# Side-chain choices in a helical minibinder against CorC

A lone tryptophan, the only one in the target sequence, lies on a short helix at the start of an extended binding site. That site mixes leucines and methionines with charged residues and is formed mostly by helices. The target is CorC, a magnesium and cobalt efflux protein from Gammaproteobacteria, and the binder is a 68-residue miniprotein with two helices. Every structure and binding effect described here is a computational prediction, not a measurement.

Target sequence: MNSEDRSGNGSSNRWLERISRMFGSEPQDKEEIYNLLKEASERELLDDDALSMMEGAMLVSERRARDVMTPRAKLEVVRAADDLDEVLRVAIDSAHSRMPVIGEDVDEVLGMLLSKDLLPFFQKQQRDRFDINEVMREALFVPEAMRLNQLLKNLKKSRNHMAVVVDEYGSTAGVVTLEDLLEQIVGEIEDEHDIPEEDEVNPVT

Starting binder, the first lead: SSSSSSARAAAFLVLVLGLFAVRLSPAYKRYRRALEDPGASEDEIDELEDEVADQVQAVIDVYEELIQ

A model of the two together, with the target as the first chain:
């Protein structure tokens, strides 16, 4: 028995015809786009993963950097005054690929440190050459209010994979990484990752 | 006339957006596996992250064209 999709082609064509009639003008409303996507999913033109990713893309146009950033109070940072051993310890313990480098406090971000740029300094003969001011890279700064679609463009263009989020006073509000941004968009739909991470402290699945 | 042409363009863009999203899922799964793989290099992870970012950007660009 072939399955229940033996009439699927007819349904898909009528669905396209319904969409054509619905748009007497171009869709100007996110609700109209969302309803079309949901209807396409119900007709099995899009699988559930594709629908969830499209919903994530729609949310990204409405959200801002402050909505997804790691806030100032939770930042893991390296201080420019730290010696190499402390810098290596922080990089290893945090497991982050990128960290802000700060001066006297977190409001003075001097640059960005990539953990891979520390690799040469595991060699004993190279340790005396460590100078964090030469190793760190320029940081990307974005305002709290930047929408996520523009934030993604800036992260891709700069190839920094991390941005420092600043408030209206120029103080550090937080940090957003490309990883965090991508998880915000795509990760909401992912539940085939091994066991659902059992939200030990999170809401119900 | 123009209403009919706009509706077909919008339907086509929705279908193209869905197709891009379907390609995004496997790219994201490869990226997530690399994040959990102790043997993956940071350069490999960065390349996979860039691939995912490109697919996400393509989806967002199509969506933004639909709502402009």
């Amino acid at each position: 028995m072939n399955s229940e999709d033996r009439s699927g082609n007819g349904s898909s064509n009528r669905w396209l015809e319904r969409i054509s009639r619905m748009f007497g003008s171009e869709p100007q409303d996110k609700e109209e786009i969302y309803n079309l996507l949901k209807e396409a999913s119900e007709r099995e033109l899009l699988d559930d993963d594709a629908l969830s990713m499209m919903e994530g893309a729609m949310l990204v146009s409405e959200r801002r950097a402050r909505d997804v950033m790691t806030p100032r109070a939770k930042l893991e940072v390296v201080r420019a005054a730290d010696d190499l051993d402390e810098v290596l310890r922080v990089a290893i313990d945090s497991a982050h690929s990128r960290m802000p480098v700060i001066g006297e406090d977190v409001d003075e971000v001097l640059g960005m440190l990539l953990s891979k740029d520390l690799l040469p300094f595991f060699q004993k003969q190279q340790r005396d050459r460590f100078d964090i001011n030469e190793v760190m890279r320029e940081a990307l700064f974005v305002p709290e209010a930047m929408r996520l679609n523009q934030l993604l463009k800036n992260l891709k263009k700069s190839r920094n994979h991390m941005a420092v989020v600043v408030d209206e006073y120029g103080s550090t509000a937080g940090v957003v990484t490309l990883e965090d941004l991508l998880e915000q968009i795509v990760g909401e739909i992912e539940d085939e990752h091994d066991i659902p991470e059992e939200d030990e402290v999170n809401p119900v699945t | 006339s123009s209403s009919s042409s706009s509706a077909r363009a919008a339907a086509f863009l929705v279908l193209v957006l869905g197709l891009f999203a379907v390609r995004l899922s496997p790219a994201y799964k490869r990226y997530r596996r690399a994040l959990e793989d102790p043997g993956a290099s940071e350069d490999e992870i960065d390349e996979l992250e860039d691939e995912v970012a490109d697919q996400v950007q393509a989806v967002i660009d199509v969506y933004e064209e639909l709502i402009q």

## 1. Trial S6R/V14F

Binder Ser6 and Val14, both in helix 1, have no stable contact with the target. Predicted binding by the S6R/V14F variant surpasses that of the current lead, and both replacements are kept. Arg6 forms a salt bridge with target Glu32, while Phe14 finds no lasting partner. The binder also repositions, bringing its Leu13 and Val16 against nonpolar target residues, so the gain may reflect either the charge pair or the new fit.

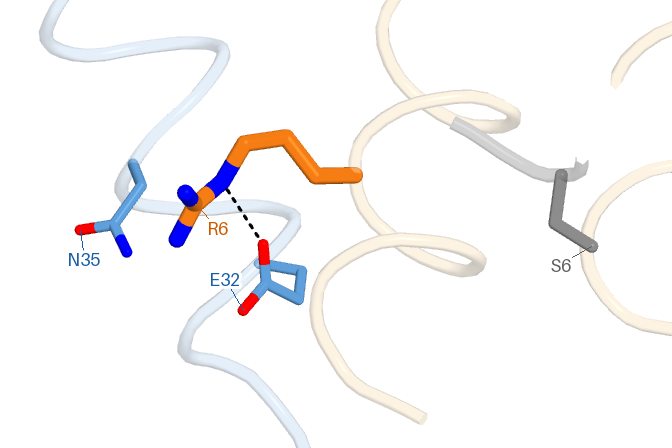
S6R near target Glu32 and Asn35, with the old binder overlaid on the new pose, the old side chain gray, the new one orange and target residues blue. These views use one predicted model apiece and draw its polar contacts as dashes; some don't hold up in repeat predictions, and the text doesn't count them.

## 2. Trial I60M/I67L

In helix 2, binder Ile60 rests on target Val60, and Ile67 grazes target Ser61. Against the current lead, I60M/I67L likely loses on binding and is dropped. Met60 additionally reaches target Asn149 and Leu67 remains marginal, but binder Gln57 leaves target Leu152. A flexible methionine may fit less snugly than branched isoleucine.

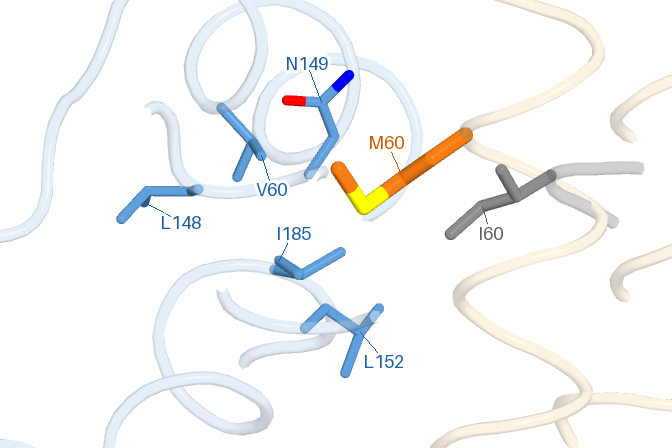
I60M beside target Val60, Asn149 and Leu152.

## 3. Trial A10K/G18V/V22R

In helix 1, binder Ala10 brushes target Leu36, while Gly18 and Val22 lack steady partners. Against the target, the A10K/G18V/V22R variant is predicted to perform better than the current lead, which it replaces. Lys10 lies on target Phe23, Val18 meets target Leu46, and Arg22 hydrogen-bonds to the backbone of target Leu45. The pose shifts, releasing binder Leu13 and Val16 but seating Phe14 against target Phe23 and Leu36. Better anchoring along the helix probably accounts for the gain, though no single replacement can claim it.

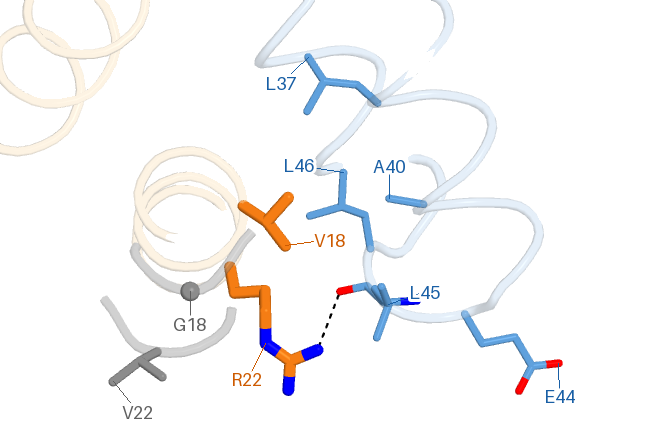
G18V and V22R near target Leu45 and Leu46, with the old binder overlaid on the new pose.

## 4. Trial E42T/A53Q/I60W

Along helix 2, binder Glu42 skims target Ser97 and Lys116, Ala53 sits against target Lys156 and Leu178, and Ile60 contacts target Val60. Modelled binding by the E42T/A53Q/I60W variant trails that of the current lead, which stays. Thr42 packs against target Lys116, Gln53 and Trp60 both gain backbone hydrogen bonds, and the indole spreads across target Ala57, Leu148, Leu152 and Ile185. These richer contacts do not explain the loss, although crowding is possible.

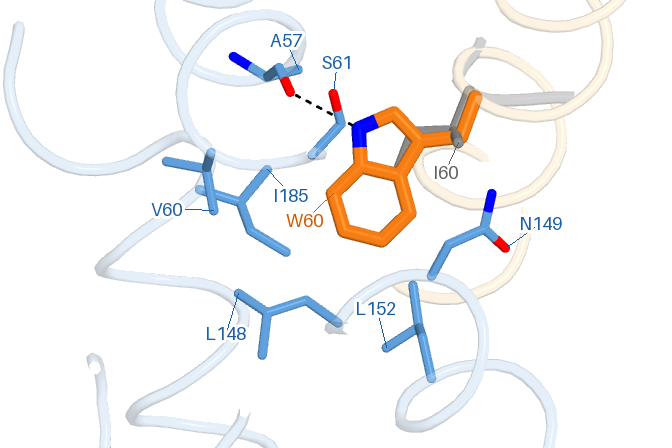
I60W among target Ala57, Leu148, Leu152 and Ile185.

## 5. Trial A7Y/Y28I/Y63D

In helix 1, binder Ala7 touches target Phe23, and Tyr28 spans target Met53, Val186 and Gly187. Tyr63, in helix 2, covers target Lys30, Ile33 and Met58. Against the current lead, A7Y/Y28I/Y63D likely loses heavily on binding and is discarded. The binder moves, Tyr7 and Asp63 hold no stable contacts, and Ile28 retains only target Val186. A carboxylate suits the largely nonpolar patch at position 63 poorly, but all three replacements give up packing.

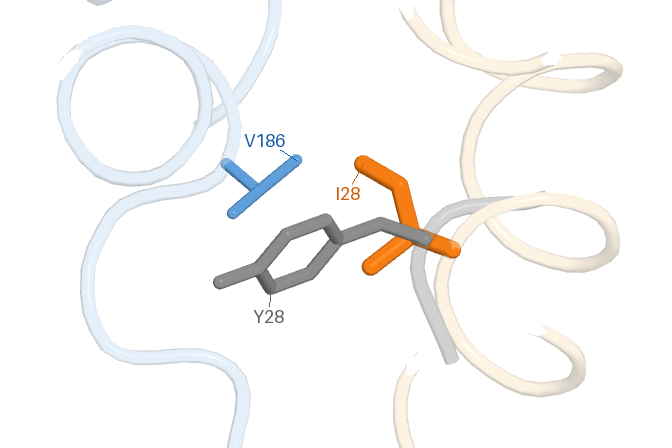
Y28I beside target Val186, with the old binder overlaid on the new pose.

## 6. Trial K10H/F14Y

In helix 1, binder Lys10 leans on target Phe23, and Phe14 nestles among target Ile19, Phe23, Leu36 and Leu37. Against the target, the K10H/F14Y variant is expected to perform worse than the current lead and is set aside. His10 disengages, and Tyr14 keeps only target Phe23 and Leu36. The added hydroxyl may be unwelcome in this hydrophobic cluster, and histidine may lack lysine's reach.

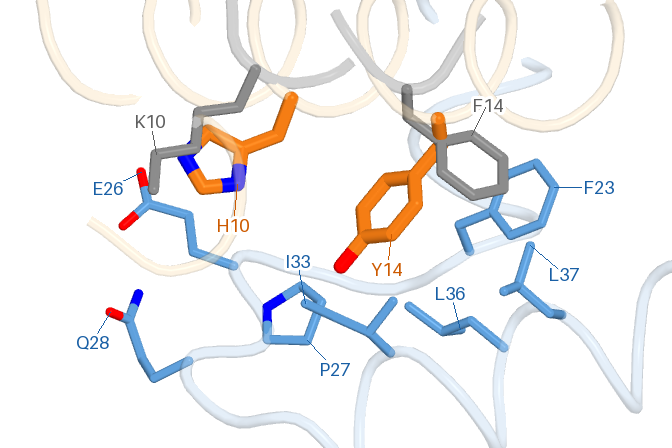
F14Y and K10H near target Phe23, Leu36 and Leu37.

## 7. Trial R8Q/L24E

Binder Arg8 is at the fringe of target Ser20, while Leu24, further along helix 1, presses on target Met53. Predicted binding by the R8Q/L24E variant falls far behind that of the current lead, which is retained. No reliable bound arrangement emerges, so new contacts cannot be assigned. Losing leucine's packing while placing a charge against methionine is a plausible cause.

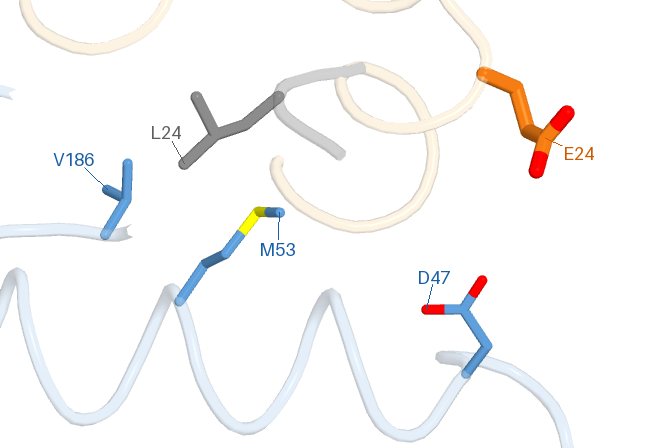
L24E near target Asp47, Met53 and Val186, with the variant overlaid on the earlier design's pose.

## 8. Trial R22L/V56I

Binder Arg22, in helix 1, hydrogen-bonds to the backbone of target Leu45. Val56, in helix 2, fits among target Leu152, Leu182 and Ile185. Against the current lead, R22L/V56I likely loses on binding and is not kept. Leu22 touches target Leu46 but has no side-chain hydrogen-bond donor, and Ile56 exchanges target Leu182 for Val186. The lost bond or the added bulk may outweigh the contacts gained elsewhere.

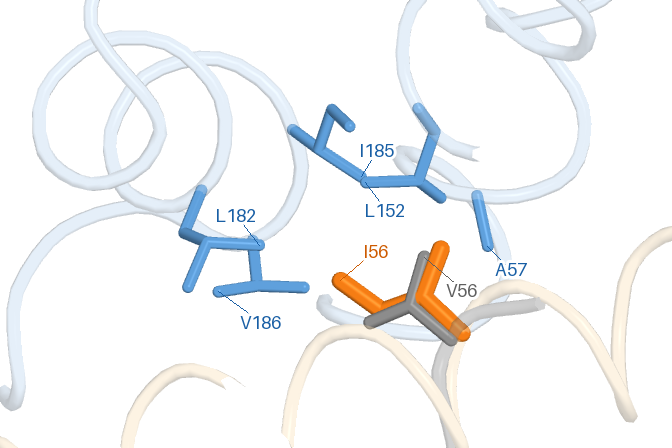
V56I among target Leu152, Leu182, Ile185 and Val186.

## 9. Trial F14I/A21G

In helix 1, binder Phe14 occupies the cluster around target Phe23, and Ala21 abuts target Met54. Against the target, the F14I/A21G variant is computed to perform worse than the current lead, which stands. Ile14 reaches only target Pro27 and Leu36, Gly21 makes glancing contacts, and binder Arg22 loses its backbone hydrogen bond. Both smaller residues probably underfill their sites, and glycine may also loosen the helix.

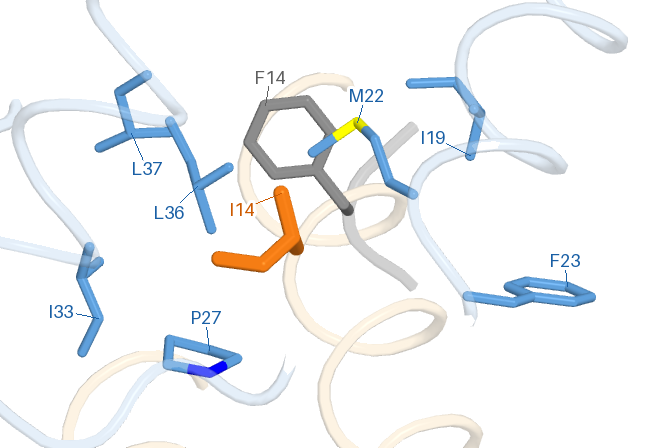
F14I near target Phe23, Pro27 and Leu36.

## 10. Trial D43Y/E64Q

In helix 2, binder Asp43 forms a salt bridge with target Lys116, and Glu64 hydrogen-bonds to target Asn149. Modelled binding by the D43Y/E64Q variant resembles that of the current lead, so the lead is unchanged. Tyr43 has no steady partner, and Gln64 only grazes target Ser61 and Asn149. The original polar contacts appear to contribute little, perhaps because water competes for them.

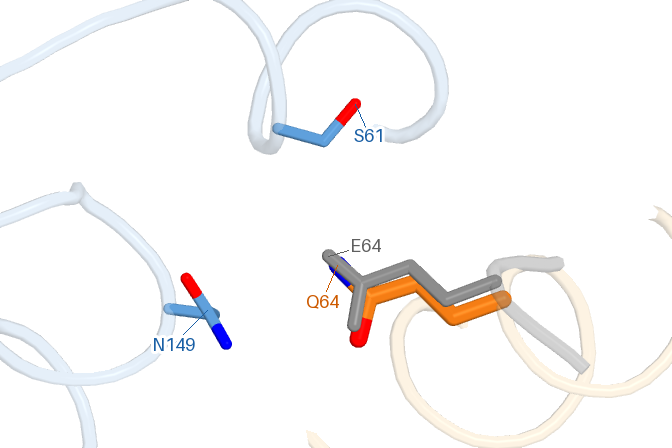
E64Q beside target Ser61 and Asn149.

## 11. Trial K10Q/F14N/A21V

Binder Lys10 and Phe14 share target Phe23, and Ala21, also in helix 1, meets target Met54. Against the current lead, K10Q/F14N/A21V likely loses on binding by a wide margin and is dropped. The pose changes, moving Gln10 onto target Leu36 and leaving Asn14 and Val21 unengaged. New polar contacts near the binder's amino terminus apparently cannot offset the lost packing. Small, polar asparagine is a poor substitute for a phenyl ring, and valine may be too bulky at position 21.

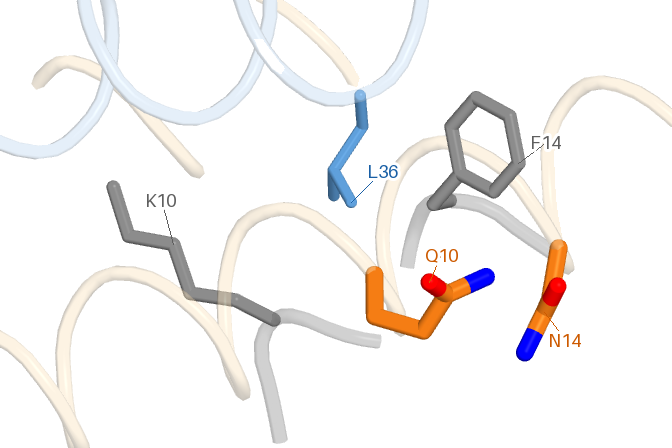
F14N and K10Q near target Leu36, with the old binder overlaid on the new pose.

## 12. Trial R8L/E64L

Binder Arg8, in helix 1, lightly contacts target Ser20, and Glu64, in helix 2, hydrogen-bonds to target Asn149. Against the target, the R8L/E64L variant is predicted to perform on par with the current lead and is not adopted. Leu8 meets target Leu16, while Leu64 merely skims target Ser61 and Asn149. Both positions seem tolerant, which points toward L24E as the larger problem in trial 7.

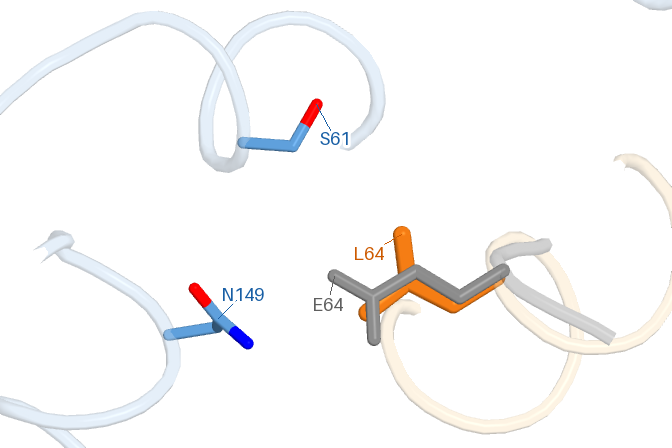
E64L beside target Ser61 and Asn149.

## 13. Trial D50A/Y63I

In helix 2, binder Asp50 hydrogen-bonds to target His161, and Tyr63 lies across target Lys30, Ile33 and Met58. Predicted binding by the D50A/Y63I variant exceeds that of the current lead, and both replacements carry forward. Ile63 settles on target Ala57 and Met58, binder Ile67 picks up target Lys30, and the new alanine has no stable contact. Salt bridges from binder Asp43 and Asp46 disappear, as does a like-charge approach between binder Glu49 and target Glu179. Closer nonpolar packing, reduced repulsion or alanine's helical preference could each contribute.

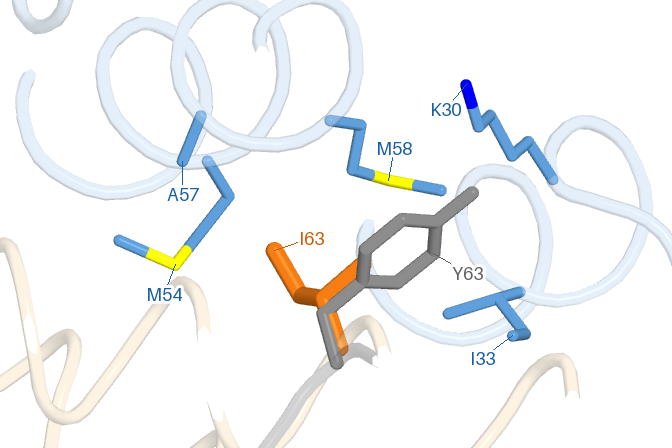
Y63I near target Lys30, Ala57 and Met58.

## 14. Trial L17Y/Y31I/L66V

In helix 1, binder Leu17 contacts target Leu37, and Tyr31 brushes target Glu179 and Leu182. Leu66, in helix 2, bridges target Phe23 and Ile33. Against the current lead, L17Y/Y31I/L66V likely loses badly on binding and is discarded. The variant yields no dependable pose. Tyrosine may overfill position 17 and valine may fall short at 66, but the cause remains unresolved.

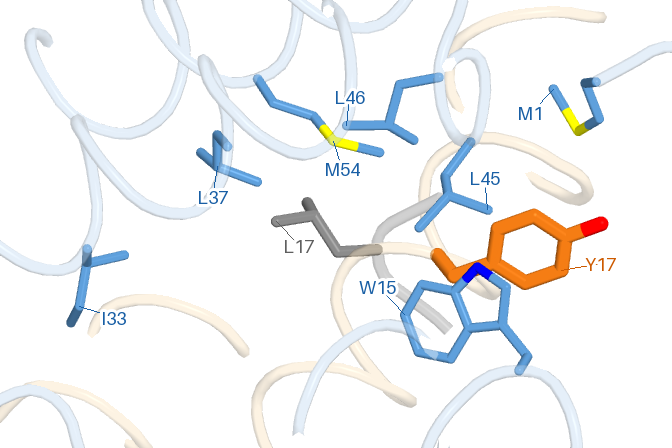
L17Y near target Trp15, Leu37 and Met54.

## 15. Trial A7E/L24V

In helix 1, binder Ala7 rests on target Phe23, and Leu24 on target Met53. Against the target, the A7E/L24V variant is expected to perform far worse than the current lead, which remains. The binder shifts, Glu7 finds no steady partner, Val24 only grazes target Val186, and binder Lys10 and Phe14 both leave target Phe23. Together with trials 5 and 7, this suggests that position 7 needs a small residue and position 24 needs leucine's nonpolar reach, although neither is tested alone.

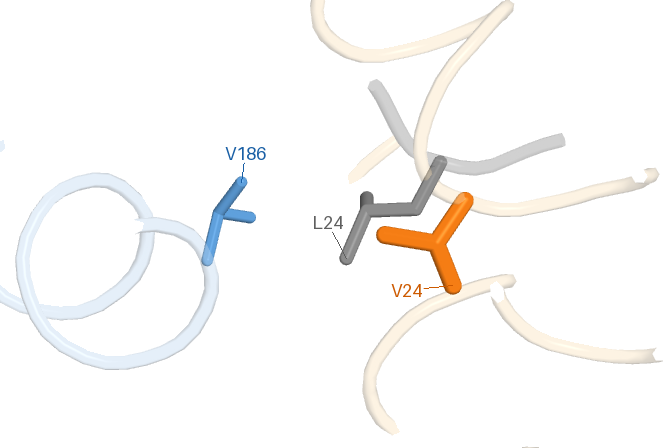
L24V beside target Val186, with the old binder overlaid on the new pose.

## What the target favors

The best design is the lead from trial 13, carrying S6R/A10K/V14F/G18V/V22R/D50A/Y63I. Its interface is modelled with confidence, and its predicted binding is far better than that of the starting binder.

Final binder: SSSSSRARAKAFLFLVLVLFARRLSPAYKRYRRALEDPGASEDEIDELEAEVADQVQAVIDVIEELIQ

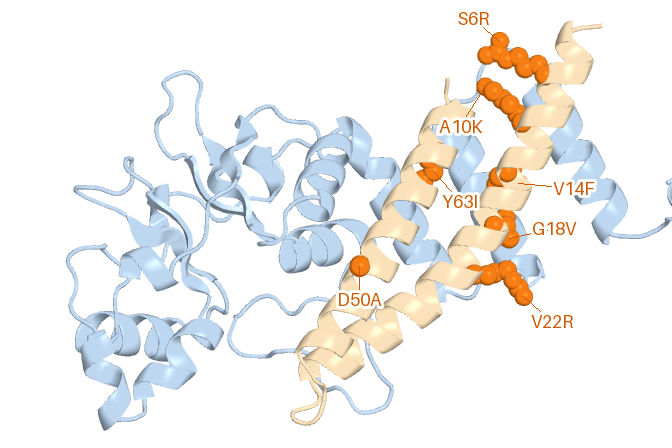
The whole final complex, with the target pale blue, the binder pale orange and side chains that differ from the start shown as orange spheres.

The predictions favor well-fitted nonpolar packing along both helices, though each preference is inferred from combined replacements. In helix 1, binder Phe14 sits among target Trp15, Ile19, Phe23, Leu36 and Leu37, supported by Ala7 and Lys10. Further along, the models prefer leucines at binder positions 17 and 24, valine at 18, alanine at 21, tyrosine at 28, and arginine at 22 to reach the backbone of target Leu45.

In helix 2, they favor binder Ala53, Val56, Ile60, Ile63 and Leu66, a compact nonpolar ridge running from target Leu178 past Leu152 and Met58 to Ile33. The polar contacts at binder positions 43, 50 and 64 appear dispensable. The predictions argue against charges at binder positions 7, 24 and 63, smaller or more polar residues at 14, and added bulk at 7, 17, 21, 53, 56 and 60, even where it brings more contacts.